Interviewer: The target is UPF0102 protein KU39_425, from Gammaproteobacteria: MRTKGSDAERYALSYLKKQGLMLLQQNYSCRFGEIDLVMQEHTDLIFIEVRYRKSALFGSPAATVNYKKQQRIIKTARHYLSKLSHTPNCRFDVIAITGSLLEWIQDAFQV

The starting antibody Fv, numbered sequentially along each chain, is: VH: EVQLVQSGAEVKKPGASVKVSCKASGYEFTFNKMHWVRQAPGQGLEWIGYIYPSNGNPTYARKFQGRVTMTADTSTSTVYMELSSLRSEDTAVYYCARLHNALVPGDNYWGQGTLVTVSS VL: DVQVTQSPSSLSASVGDRVTITCRSSQSVGGFSGIADLSWYLHKPGKAPQLLIYEVNYRASGVPDRFSGSGSGTDFTLTISSLQPEDFATYYCQQIIRRLVTFGQGTKVEIK

This is the structural model for those sequences.
């Protein structure tokens, strides 16, 4: 069955494209983990985690990407970067969706 | 070519403060942590903390919490480290540095060092 | 706070000797699924520290292959397979755990 997470990812992508970002890869996977969206803003590479929660009663999905999840995203991003001829400037963003409300947290965590 | 150029040597009295600058060039300043490390005479390397210029948020070693303040000026690509309530044991060479990180493996650059002497 | 202890604190060696320096952390570096951010530096008076090894066992650019690193968990080793005249220096291990950086106290390698 298709989940609300799949719909949330499409919503996030549409939003970010309207903000001028270009999609490079969806659902990039390797043995270390997954990255929901890999996008580009000018020359910067942006690794994006999309988080969804039905309502604010269950807390804010934007509050934290826990340390363990951050490490898996970072290892996956390094795997992505290892295939490039040079390493661009990079950052990690979070799109947090609560119901229909979208929050874009730029530079949500660092290595 | 990445360069980290620090301000000159300082002589201070106990109880005073010192502010050391580090001007960066040759890389993306805004999205890279800048670390501060010191070495007192006859002692090892000691980490003080870092600042992330993009949001101005520092992280300090517990030993320095409450005495150190780090700031960044993205318009001049310069990081500042201020150490207050100086003691003689704060006499050291102070370095700014860009350390290895998981995204740019092996990346490592150090300033030339700034001697701070605390004496009565 | 994480404590990092190097052994030995100093040693005397001759050119051509194999040198081994150990680094022990009070906490596991990297854990089971994390990146083990353990590095080794060479430091000479009047110069900035020089990165030799990062992430336990990767040599930094331009570092000769006589330098190697190994270890896991809390115990790590730097090996210099055949000591050269330029290798007389103080060596530091450095670890990062949850964004906090800790250096070992240093190991001075002196000419015999």
């Amino acid at each position: 069955m298709r989940t609300k997470g799949s719909d949330a990812e499409r919503y996030a992508l549409s939003y970010l494209k309207k903000q001028g970002l270009m999609l490079l890869q969806q659902n990039y996977s390797c043995r270390f983990g997954e990255i929901d969206l890999v996008m580009q803003e000018h020359t910067d590479l942006i690794f994006i985690e999309v988080r969804y929660r039905k309502s604010a009663l269950f807390g804010s999905p934007a509050a934290t990407v826990n340390y363990k999840k951050q490490q898996r995203i970072i290892k996956t991003a390094r795997h992505y970067l290892s295939k490039l001829s040079h390493t661009p400037n990079c950052r990690f963003d979070v799109i947090a969706i609560t119901g229909s409300l979208l929050e874009w947290i730029q530079d949500a965590f660092q290595v | 070519e990445v360069q980290l150029v620090q301000s000159g040597a300082e002589v201070k009295k106990p109880g005073a403060s010192v502010k050391v600058s580090c001007k960066a060039s040759g890389y993306e300043f805004t999205f890279n942590k800048m670390h501060w490390v010191r070495q007192a005479p006859g002692q090892g390397l000691e980490w003080i903390g870092y600042i992330y210029p993009s949001n101005g948020n520092p992280t300090y070693a517990r030993k320095f919490q409450g005495r150190v303040t780090m700031t960044a000026d993205t318009s001049t690509s310069t990081v500042y480290m201020e150490l207050s309530s100086l003691r003689s044991e704060d006499t050291a060479v102070y370095y700014c540095a860009r350390l290895h990180n998981a995204l740019v493996p092996g990346d490592n650059y150090w300033g030339q060092g700034t001697l701070v002497t605390v004496s009565s | 706070d994480v404590q990092v202890t190097q052994s030995p604190s100093s040693l005397s060696a001759s050119v051509g000797d194999r040198v081994t320096i150990t680094c022990r952390s009070s906490q596991s570096v990297g854990g089971f699924s994390g990146i083990a951010d353990l590095s080794w530096y060479l430091h000479k008076p009047g110069k900035a520290p020089q990165l030799l090894i990062y992430e336990v066992n990767y040599r930094a650019s331009g570092v000769p292959d006589r330098f190697s690193g190994s270890g896991s968990g809390t115990d790590f080793t730097l090996t210099i397979s055949s000591l050269q005249p330029e290798d007389f220096a103080t060596y530091y291990c450095q670890q990062i755990i949850r964004r906090l950086v800790t250096f070992g106290q240093g190991t001075k390698v002196e000419i015999k």

Designer: Every structure and every effect on binding here comes from computation rather than experiment.

Interviewer: Briefly, how does mutating light arginine 98 to isoleucine change binding?

Designer: It erodes predicted binding, so the parent sequence stays. Light Arg98, in CDR-L3, rests against target Tyr67, while the mutant cannot be placed reliably. A shorter, branched side chain may fit that ring poorly.

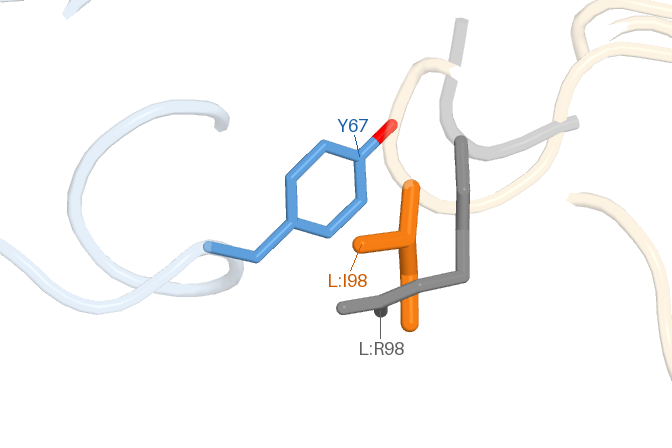
Light arginine 98 to isoleucine beside target Tyr67, with the old side chain gray, the new one orange and the target's residues blue. These views use one predicted model apiece and draw its polar contacts as dashes; the discussion ignores those that don't recur across predictions.

Interviewer: True or false: the heavy proline 105 to arginine mutant binds less tightly than the parent sequence.

Designer: False; it is predicted to bind more tightly, and becomes the parent sequence. Both residues lie against target Arg78 from CDR-H3, and nearby heavy Leu103 shifts from target Leu81 to Arg78. Bringing two positive charges together should be unfavorable, so the contacts don't readily explain the gain. Losing proline may let the loop settle better.

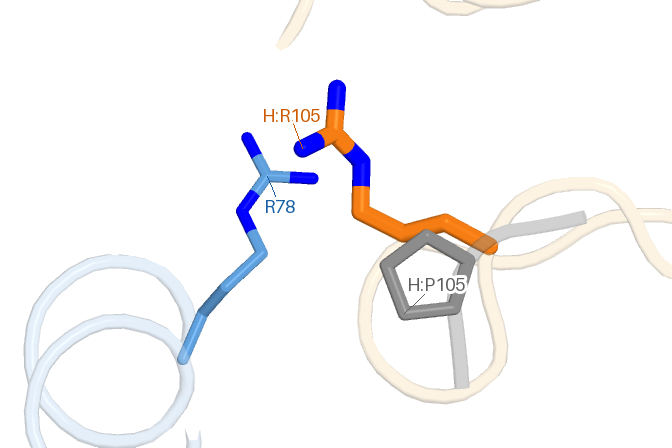
Heavy proline 105 to arginine beside target Arg78.

Interviewer: Does heavy asparagine 101 to phenylalanine, with light isoleucine 35 to glutamate, disrupt association?

Designer: Yes, modelled association is severely disrupted, and both are dropped. Heavy Asn101 sits against target Val111, and light Ile35 against target Lys75; the mutant has no dependable placement. The ring may crowd CDR-H3, or glutamate may suit the lysine's hydrocarbon stem poorly, but neither mutation can be singled out.

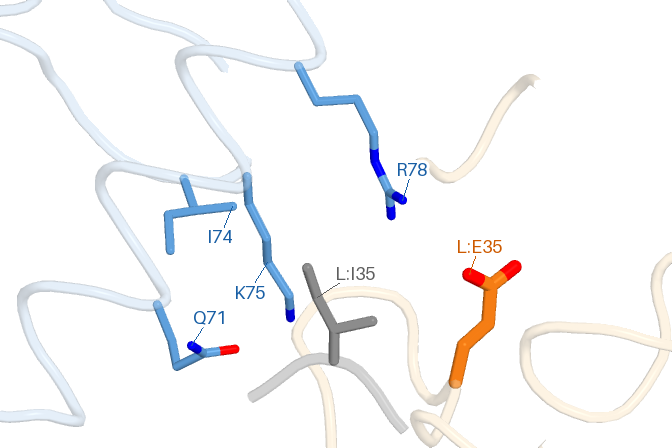
Light isoleucine 35 to glutamate, overlaid on the parent pose, near target Gln71, Ile74, Lys75 and Arg78.

Interviewer: Will heavy alanine 102 to serine, plus light glycine 34 to glutamate, engage the target more strongly?

Designer: No, far less strongly by prediction, so neither stays. The heavy Ala102 backbone hydrogen-bonds to target Arg78, and light Gly34 grazes target Gln71 and Lys75. The mutant's contacts are uncertain. Perhaps one of these small residues has no room to grow.

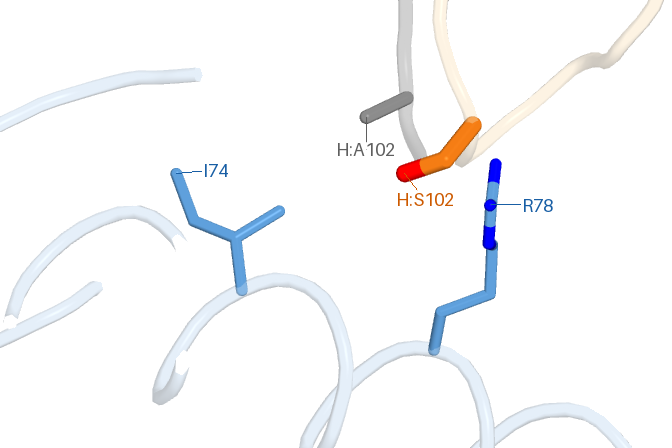
Heavy alanine 102 to serine, overlaid on the parent pose, near target Ile74 and Arg78.

Interviewer: What does light glutamate 55 to phenylalanine do to binding?

Designer: It sharply erodes computed binding and is discarded. Light Glu55, in CDR-L2, forms a salt bridge with target Arg78. Phenylalanine cannot, and no clear binding mode emerges. That negative charge may be especially useful with heavy Arg105 also close to the target's arginine.

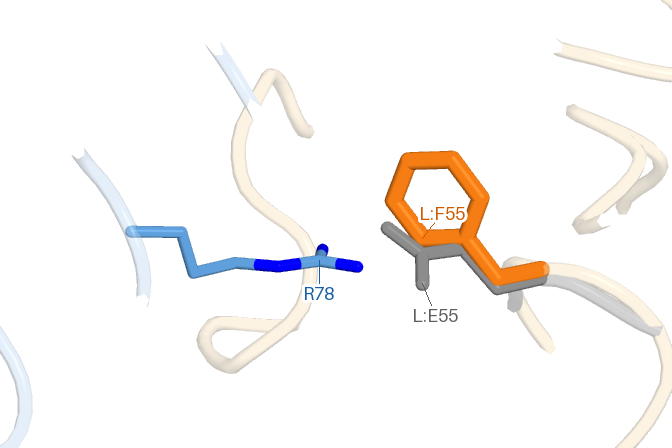
Light glutamate 55 to phenylalanine, overlaid on the parent pose, beside target Arg78.

Interviewer: True or false: heavy tyrosine 52 to lysine, with heavy arginine 105 to aspartate, loosens binding.

Designer: True, predicted binding is far weaker, and the parent sequence stands. Heavy Tyr52, in CDR-H2, hydrogen-bonds to target Asp107 and leans on it and Gln110, while heavy Arg105 adjoins target Arg78. Both mutations offer complementary charges, yet the mutant finds no convincing position. Lost packing may outweigh charge, though the two effects are inseparable here.

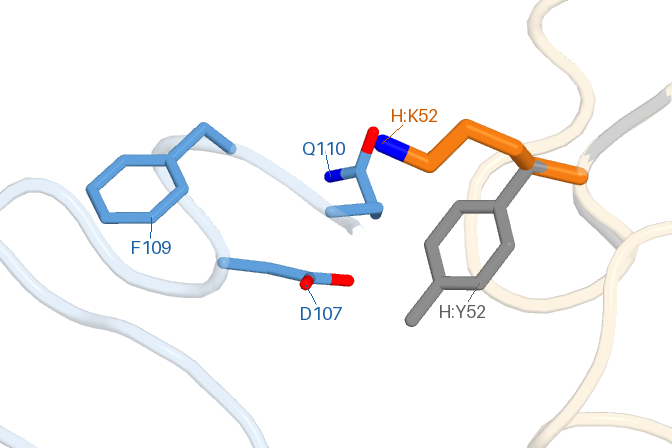
Heavy tyrosine 52 to lysine, overlaid on the parent pose, near target Asp107, Phe109 and Gln110.

Interviewer: Does heavy valine 104 to arginine disrupt association?

Designer: No, modelled association is promoted, and the mutation is kept. The CDR-H3 valine has no consistent target contact. Arginine lies along target Thr87 and hydrogen-bonds to the backbone there and at Pro88, probably because it can reach carbonyls that valine cannot. Heavy Phe31 also gains contact with target Asp44, Asn89 and Arg91.

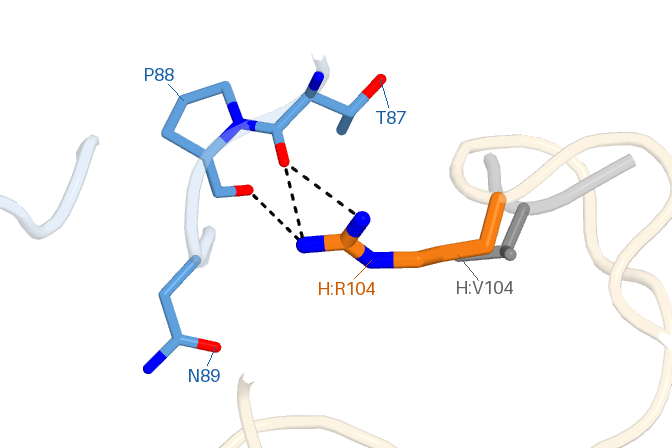
Heavy valine 104 to arginine near target Thr87, Pro88 and Asn89.

Interviewer: Will heavy phenylalanine 31 to tryptophan, with light arginine 99 to phenylalanine, strengthen engagement?

Designer: No, it is expected to be far weaker, so both are left out. Heavy Phe31, in CDR-H1, nestles among target Asp44, Asn89, Cys90, Arg91 and Asp107. Light Arg99 hydrogen-bonds to target Gln70 and the Gln110 backbone. The mutant's arrangement is unresolved. Tryptophan may be too bulky, and a phenyl ring cannot donate those bonds; either could be responsible.

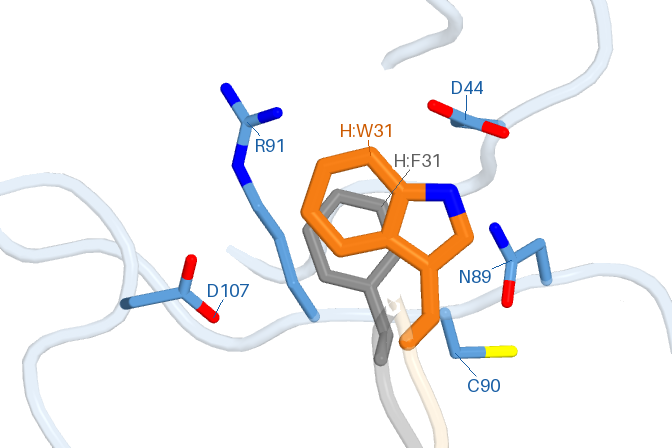
Heavy phenylalanine 31 to tryptophan, overlaid on the parent pose, among target Asp44, Asn89, Cys90, Arg91 and Asp107.

Interviewer: How do heavy serine 54 to arginine and light glycine 31 to aspartate change binding?

Designer: They greatly boost predicted binding, and both join the parent sequence. Heavy Ser54 hydrogen-bonds to target Asp107. Arginine makes a salt bridge there, hydrogen-bonds to target Gln106 and lies against target Arg91 despite their shared charge. Light Asp31 only brushes target Tyr67 and Gln71, where glycine has no lasting contact. Meanwhile, heavy Phe31 loses target Asp107 and heavy Leu103 loses target Ala77. The new bonds plausibly help, but the gain belongs to the pair.

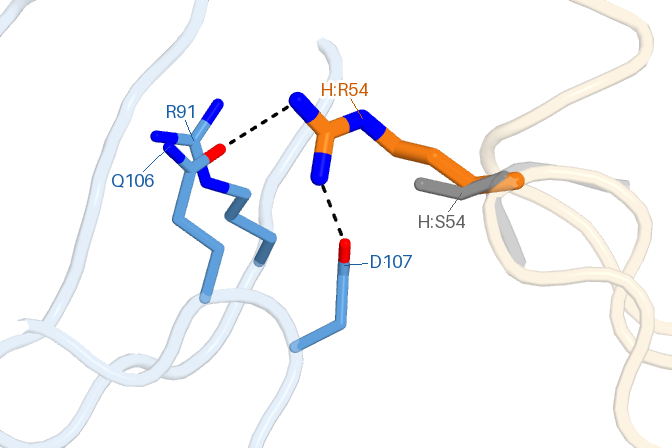
Heavy serine 54 to arginine near target Arg91, Gln106 and Asp107.

Interviewer: True or false: the light arginine 98 to lysine mutant binds less tightly than the parent sequence.

Designer: False; computed binding is roughly equal, and arginine stays. Lysine preserves the contact with target Tyr67 and adds a backbone hydrogen bond to it, while light Arg99 now touches that tyrosine too. Given the isoleucine result, a long, positive side chain seems to suit this position.

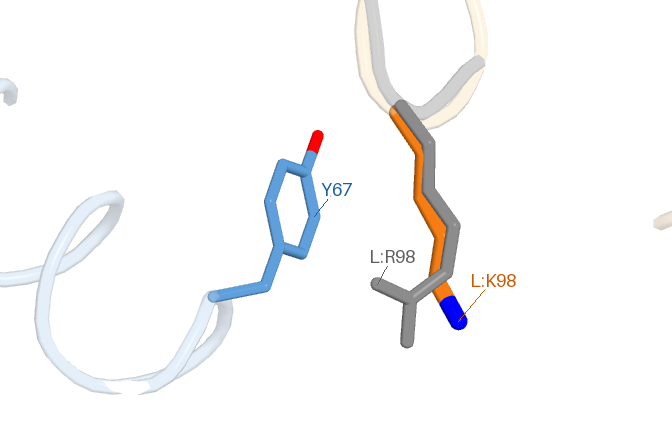
Light arginine 98 to lysine beside target Tyr67.

Interviewer: Does heavy leucine 103 to serine disrupt association?

Designer: Yes, drastically in the prediction, so leucine remains. From CDR-H3, it fits among target Arg78, Leu81, Phe92 and Val111, whereas the mutant has no trustworthy placement. Small, polar serine probably leaves this largely hydrophobic patch unfilled.

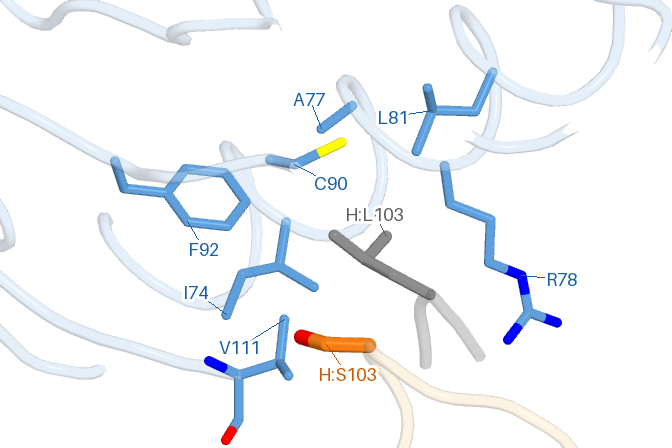
Heavy leucine 103 to serine, overlaid on the parent pose, among target residues including Arg78, Leu81, Phe92 and Val111.

Interviewer: Will heavy phenylalanine 31 to serine, with light isoleucine 35 to leucine, engage the target more strongly?

Designer: No, less strongly as modelled, and neither is kept. Serine trades the ring's packing against target Asp44, Asn89, Cys90 and Arg91 for a hydrogen bond to Asn89, which heavy Arg104 now also bonds. Light Leu35 retains the contact with target Lys75. The missing ring is the likelier cause, though this mutant doesn't isolate it.

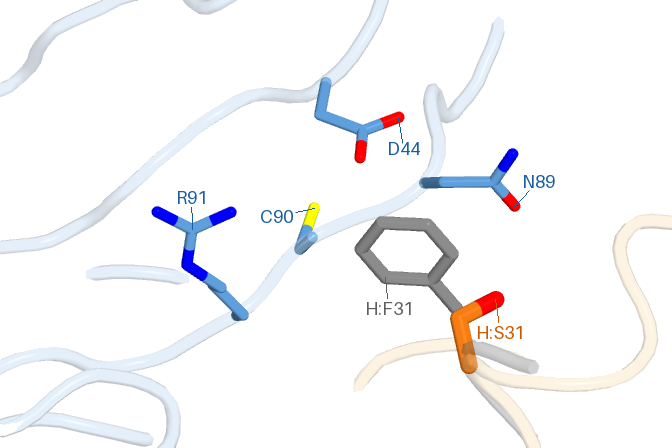
Heavy phenylalanine 31 to serine among target Asp44, Asn89, Cys90 and Arg91.

Interviewer: How does heavy glutamate 28 to glutamine affect binding?

Designer: It leaves predicted binding about as is, and glutamate stays. Both rest against target Asn89 from CDR-H1, suggesting the charge matters little.

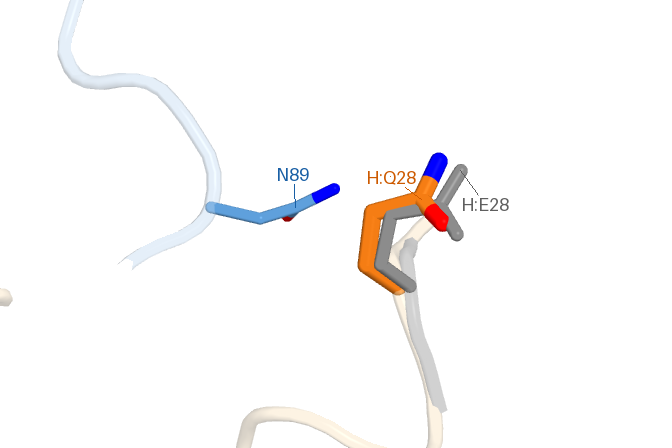
Heavy glutamate 28 to glutamine beside target Asn89.

Interviewer: True or false: heavy phenylalanine 31 to glutamine loosens binding.

Designer: True, the mutant is predicted to bind less tightly, so phenylalanine stays. Glutamine hydrogen-bonds to target Asp44 but gives up the ring's broad packing, and heavy Arg54 no longer leans on target Arg91. Heavy Arg104 gains a bond to target Asn89 and light Arg99 meets target Tyr67, evidently without compensating. As with serine, a hydrogen bond seems a poor substitute for a fitted ring.

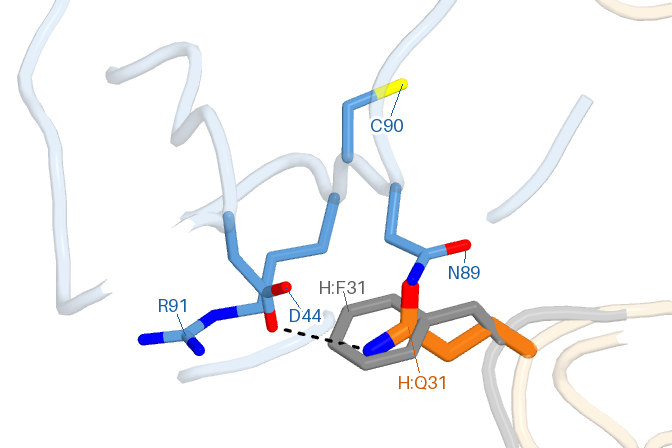
Heavy phenylalanine 31 to glutamine among target Asp44, Asn89, Cys90 and Arg91.

Interviewer: Which design ranks best overall?

Designer: The one carrying heavy Arg54, Arg104 and Arg105 with light Asp31. Its interface is confidently modelled, and its predicted binding is far better than the start's: VH: EVQLVQSGAEVKKPGASVKVSCKASGYEFTFNKMHWVRQAPGQGLEWIGYIYPRNGNPTYARKFQGRVTMTADTSTSTVYMELSSLRSEDTAVYYCARLHNALRRGDNYWGQGTLVTVSS VL: DVQVTQSPSSLSASVGDRVTITCRSSQSVGDFSGIADLSWYLHKPGKAPQLLIYEVNYRASGVPDRFSGSGSGTDFTLTISSLQPEDFATYYCQQIIRRLVTFGQGTKVEIK

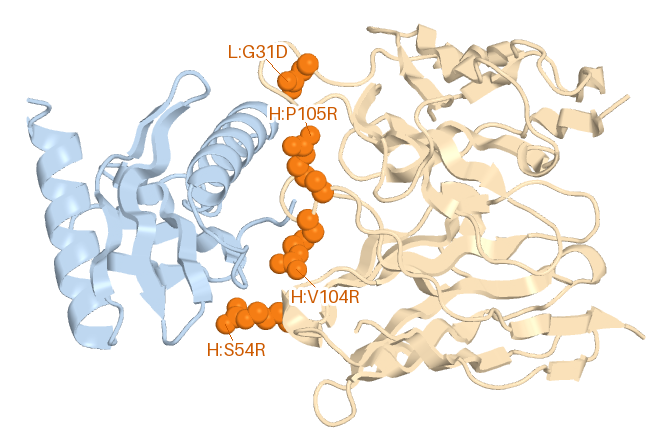
The final complex, with the target pale blue, the binder pale orange and side chains that differ from the start as orange spheres.

Interviewer: What does this target want from a binder?

Designer: The predictions favor leucine at heavy 103 for the hydrophobic patch, an acid at light 55 for target Arg78, phenylalanine at heavy 31, and arginine or lysine at light 98 against target Tyr67. They also favor arginine at heavy 104, reaching the target backbone, and over proline at heavy 105.

Paired mutations give less certain support to heavy Arg54, facing target Asp107, together with light Asp31, and to keeping heavy Tyr52, Asn101 and Ala102 and light Gly34, Ile35 and Arg99. The predictions argue against removing the salt bridge to target Arg78, exchanging well-fitted hydrophobic side chains for polar ones, or choosing mutations by charge alone.